# Interface edits in a minibinder against Asuc_1977

The starting design is a 66-residue minibinder modelled with its three-stranded sheet against Asuc_1977, a UPF0235 protein from Actinobacillus succinogenes. All structures are computer models, and all binding effects are predictions from scoring them, with nothing measured.

Target: MTAVEQTADGIRLRIMLQPKASKDAIIGLHDEELKISITAPPVDGAANAHLIKYLSKAFKVPKSAVQLEKGELNRHKQVFIPAPKIIPEAVRQLLDNP

Starting design: MTIVIPLNKRIKVYIIFPPSGNFIVSTYYEDIDEEDMGEEEREERRRILRKYYYIAKYIQYLLSLQ

Predicted complex (target, then binder):
Amino acid sequence: MTAVEQTADGIRLRIMLQPKASKDAIIGLHDEELKISITAPPVDGAANAHLIKYLSKAFKVPKSAVQLEKGELNRHKQVFIPAPKIIPEAVRQLLDNP
Amino acid sequence: MTIVIPLNKRIKVYIIFPPSGNFIVSTYYEDIDEEDMGEEEREERRRILRKYYYIAKYIQYLLSLQ
Repeated sequence: MTAVEQTADGIRLRIMLQPKASKDAIIGLHDEELKISITAPPVDGAANAHLIKYLSKAFKVPKSAVQLEKGELNRHKQVFIPAPKIIPEAVRQLLDNP
Repeated sequence: MTIVIPLNKRIKVYIIFPPSGNFIVSTYYEDIDEEDMGEEEREERRRILRKYYYIAKYIQYLLSLQ
């Protein structure tokens, strides 16, 4: 329903993943999902691992803290990030201006 | 529930109790990515994880008494 949701325990993201891109980036809102590009190829395990690593760095949480809740095998993913130290500006803007 | 323990300015410990499943103990290093760690950093990380695994296990036990 919403691309980003702040909860008491962290932030939940509904992601449309675009692999094989020129750079890793949070692009913005796309069809009620957060569009994120990654440079990794569209191979299931590699794409997921790269996304987790990117989000870990972007939100400054350990990789093992990033939880892939839905979308193991498709580009539409739901991810939960507990206790993020940093909220990337693109995400903060969506939280402030839903 | 997530407990974040700052050990120092470089290192934080995360103890994560998800709604379903076992707890997770993890470290966050401000100054170095996990894949770039040398053997000394990996050994340090293993010692920290071992210590906080037992702390997390005790917390899990205490939570089960409620």

Binder residues Y14, S26 and Y28 gather around target P62, which lies in a loop just before a short helix. Beside them, binder T2 meets target P82, and binder I16 meets target A65. An acidic binder loop (E30, D33, E34 and E35) forms salt bridges with the target lysines K53, K57, K63 and K85.

## I16V+S26A+Y54P

In the starting design, the initial reference, I16 rests on target A65, while S26 touches target P62 and hydrogen-bonds to S64. Y54, in the binder's helix, makes no lasting target contact. Predicted affinity is much lower, and no reliable pose emerges. Proline may disrupt the helix, though the edits are not separated.

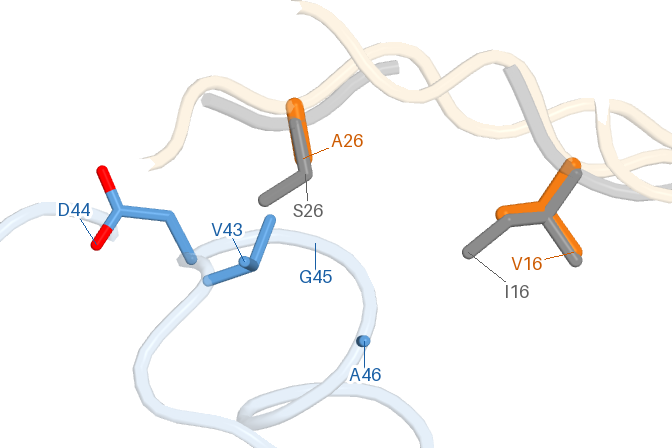
S26A and I16V near target V43, D44 and A46, with the old binder overlaid on the new pose (old side chains gray, new orange, target blue). Throughout, dashed lines are the polar contacts of just the one model drawn; the text counts only contacts that most of the models share.

## I16V

This edit alone shortens the second-strand side chain touching target A65. Predicted affinity is about the same, and the reference stays. V16 lies against target P82, binder M1 gains a backbone hydrogen bond to target D9, and binder I24 reaches target S64. These gains may offset the lost contact.

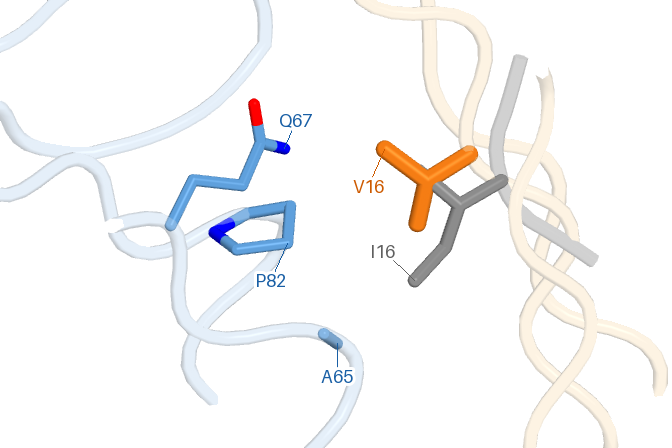
I16V with target A65, Q67 and P82.

## T2V+Y14L

T2, on the first strand, contacts target P82, and Y14, on the second, covers target P62. The modelled interaction gets much weaker, with no dependable placement. Aromatic rings stack well on proline, so losing the tyrosine is a plausible cause.

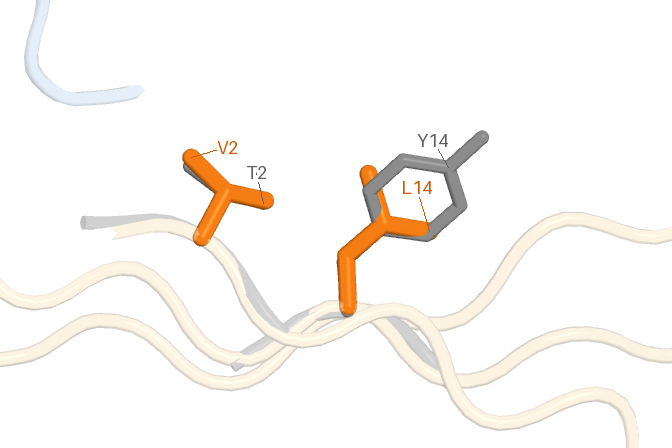
Y14L and T2V, with the old binder overlaid on the new pose and no target residue nearby.

## K12P+I16V

Both positions are on the second strand, with K12 near the like charge of target K85 and I16 against target A65. The variant is far inferior by the score, and its pose is uncertain. Since I16V alone is neutral, proline is the likely cause: it lacks the backbone NH used in strand pairing.

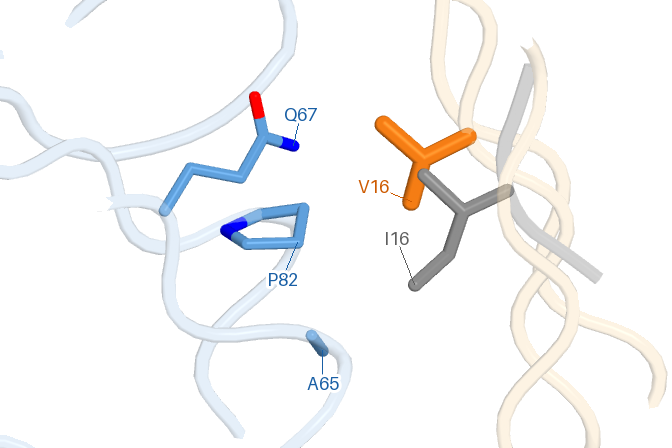
I16V in this variant, beside target A65, Q67 and P82.

## Y14I+S26K

Y14 and S26 both touch target P62, and the serine also bonds to target S64. Predicted affinity falls sharply, and the model cannot place the binder with confidence. Either the missing ring or a long cation facing a lysine-rich surface could be responsible.

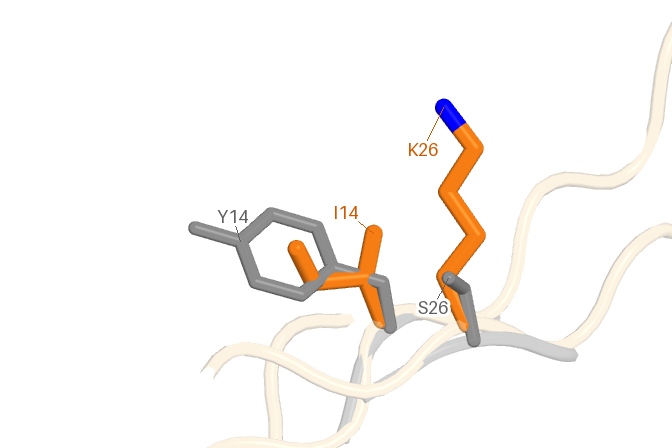
Y14I and S26K, with the old binder superposed on the new pose and no target residue in range.

## S26N+Y28W

On the third strand, S26 bonds to target S64 and Y28 lies along target K60, V61 and P62. The modelled interaction becomes far weaker, without a trustworthy pose. Enlarging two neighbouring side chains may crowd the target loop.

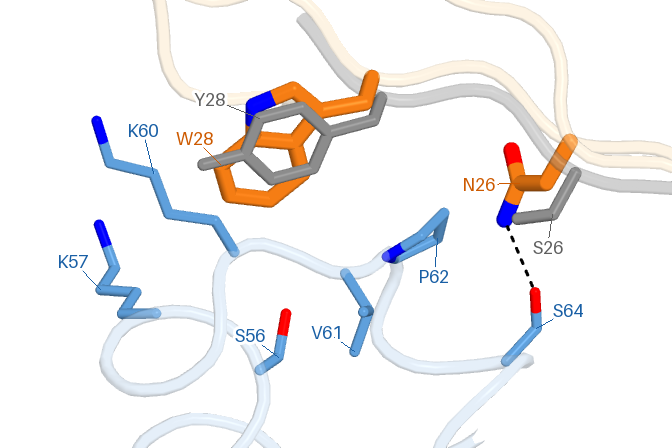
Y28W and S26N with target residues including K60, V61, P62 and S64.

## Y14I+I16M+D33V

Y14 contacts target P62, I16 contacts target A65, and the loop residue D33 pairs with target K57. By the score, this variant is far inferior, and no binding mode is well defined. Removing both a ring and a salt bridge probably costs too much.

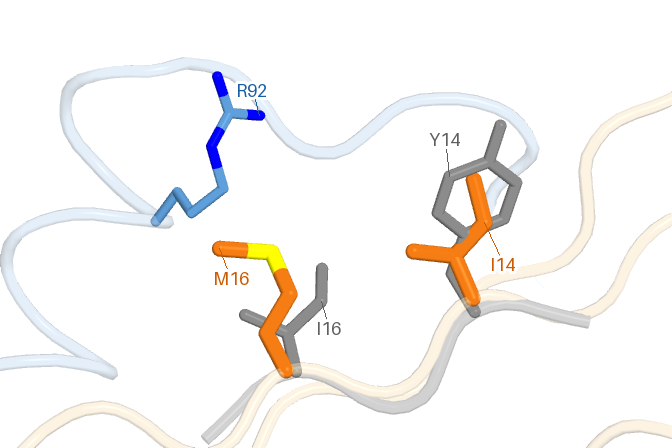
I16M and Y14I near target R92, with the old binder overlaid on the new pose.

## S26I

Isoleucine replaces the small polar residue beside target P62 and S64. Predicted affinity is much lower from this edit alone. The model finds no convincing pose, which suggests that a bulky, branched hydrophobe fits poorly here.

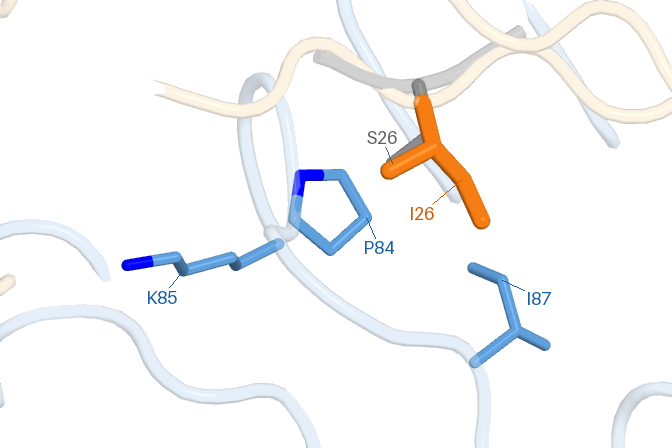
S26I near target P84, K85 and I87, with the old binder superposed on the new pose.

## V4E+T27Y+Y28V

Within the sheet, V4 grazes target A83, T27 grazes target P62, and Y28 spans target K60 to P62. The modelled interaction weakens greatly, leaving the placement unresolved. Valine probably cannot cover the loop as tyrosine does, although the other edits may contribute.

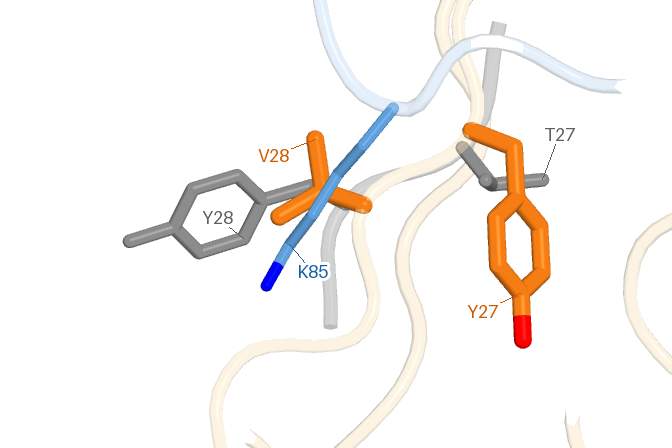
Y28V and T27Y near target K85, with the old binder overlaid on the new pose.

## Y14M+I16L+D33W

The original residues meet target P62, A65 and K57, respectively. Predicted affinity drops far below that of the reference, and the pose is unreliable. Flexible methionine may be a poor substitute for a flat ring, and tryptophan cannot form a salt bridge.

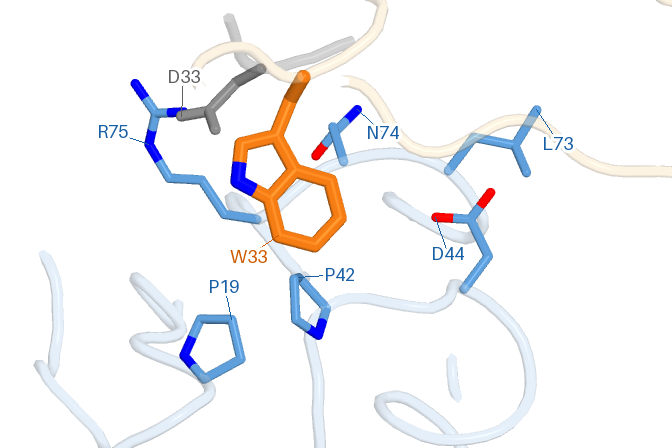
D33W near target P19, P42, L73 and R75, with the old binder superposed on the new pose.

## K12S+S26A+E43R

K12 sits close to target K85, S26 contacts target P62 and S64, and E43, in the binder's helix, has no persistent target partner. The modelled interaction gets much stronger, and this variant becomes the reference.

S12 only brushes target K85, which now also contacts binder Y28. A26 stays against target P62 without the hydrogen bond, and R43 makes no steady target contact. Relief of repulsion between the lysines is a likely explanation, but no variant isolates it.

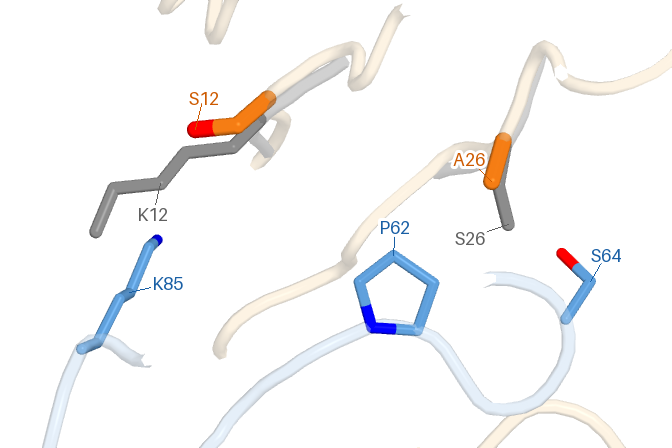
S26A and K12S with target P62, S64 and K85.

## Y14E+I16E+Y28E

In the new reference, Y14 covers target P62, I16 touches target A65 and P82, and Y28 meets target K60 to P62 and K85. The variant scores as far inferior and has no credible pose. Despite the target's nearby lysines, negative charge apparently cannot replace this nonpolar packing.

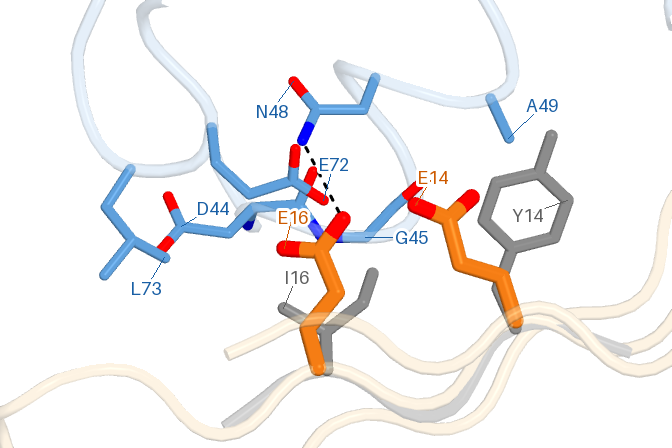
I16E and Y14E near target D44, N48, E72 and L73, with the old binder overlaid on the new pose.

## T2V

In the reference, T2 rests on target P82 and makes hydrogen bonds to target D9, including through the backbone. Predicted affinity is higher, and the edit is carried forward.

V2 packs against target D9 and P82, while binder Y14 gains a hydrogen bond to the backbone of target A83. Valine keeps threonine's strand-friendly branching but swaps its hydroxyl for a methyl, which may suit the proline better. This also points to Y14L as the damaging edit in T2V+Y14L, although the background differs.

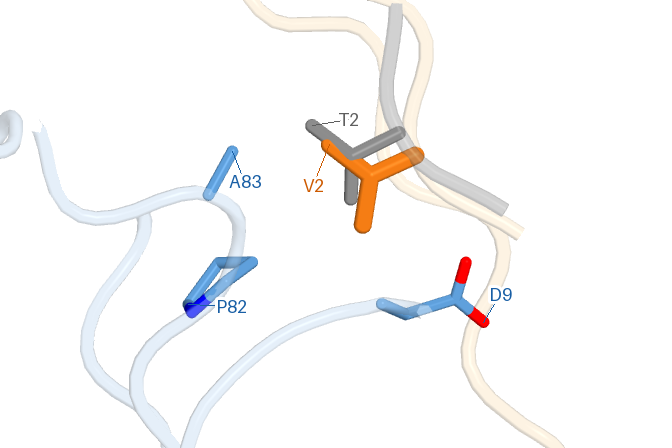
T2V with target D9, P82 and A83.

## Y14D+Y28V+D33V

Y14 engages target P62 and A83, Y28 covers target K60 to P62 and K85, and D33 pairs with target K57. A much weaker modelled interaction results, with no settled placement. Losing both rings likely strips away the central packing, and the missing charge may add to the cost.

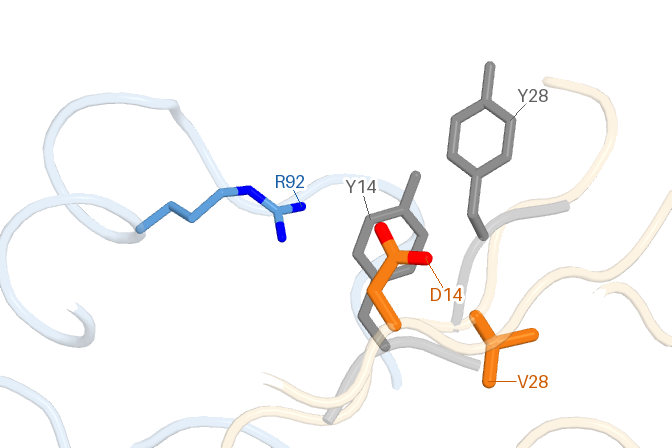
Y14D and Y28V near target R92, with the old binder superposed on the new pose.

## I16V+A26D

I16 touches target A65 and P82, and A26 touches target P62. The variant is slightly superior by the score and becomes the reference.

V16 retains target P82, and D26 keeps target P62 while restoring a hydrogen bond to S64. Binder V2 and Y14 gain contacts with target A83 and V61, respectively, while binder M1 loses its backbone bond to target D9. Given the earlier neutrality of I16V, aspartate may supply the small gain, but it is not tested alone.

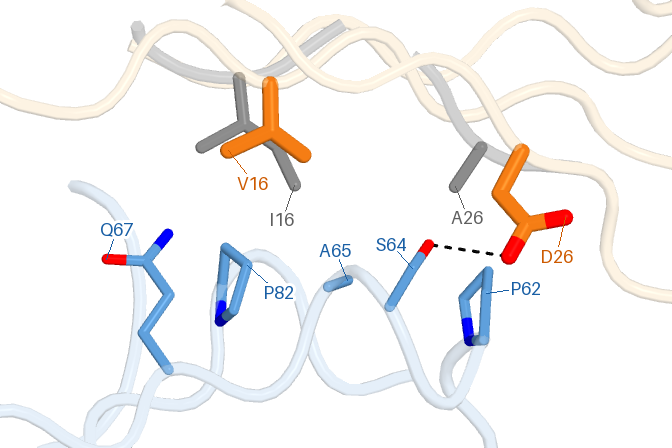
I16V and A26D with target P62, S64, A65, Q67 and P82.

## P18T

P18, in a binder loop, lightly touches target Q67. Predicted affinity is lower, so the reference stands. T18 has no stable target contact, binder V16 leaves target P82, and binder I24 leaves target S64, although binder E30 gains a salt bridge to target K60. Proline's rigidity may help position the flanking strands.

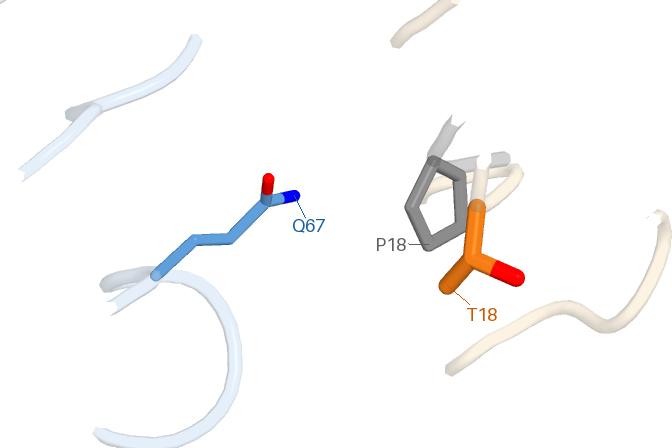
P18T with target Q67.

## The final design: T2V+K12S+I16V+S26D+E43R

The best design is the reference established by I16V+A26D. Its modelled interface is confident, and its predicted affinity is much higher than that of the starting design.

Final design: MVIVIPLNKRISVYIVFPPSGNFIVDTYYEDIDEEDMGEEERRERRRILRKYYYIAKYIQYLLSLQ

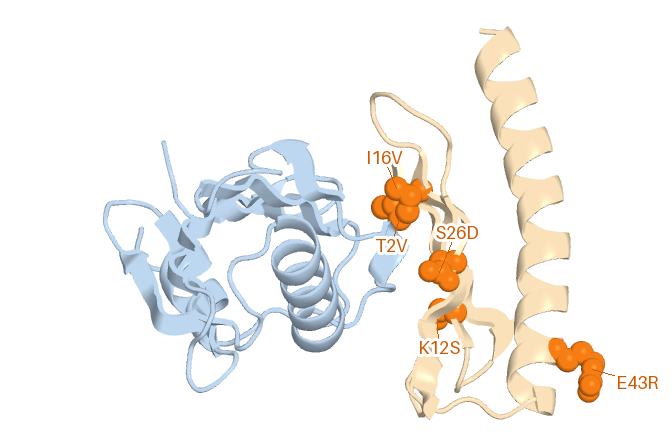
The final complex, with the target pale blue, the binder pale orange and side chains that differ from the start as orange spheres.

The predictions favor a sheet with tyrosines at binder positions 14 and 28, enclosing target V61 and P62. Every variant replacing either scores far worse, though always alongside other edits. Near target P82, they favor valine at position 2 and accept valine or isoleucine at 16. Position 26 suits a compact residue: serine, alanine or aspartate, with the polar ones able to bond to target S64.

Around this core, the favored design keeps binder E30, D33 and E35 paired with target lysines, has neutral serine at 12 beside target K85, and retains proline at 18. The predictions argue against isoleucine at 26 and, less directly, against a positive charge at 12, acids replacing the central packing residues, and new prolines within a strand or helix.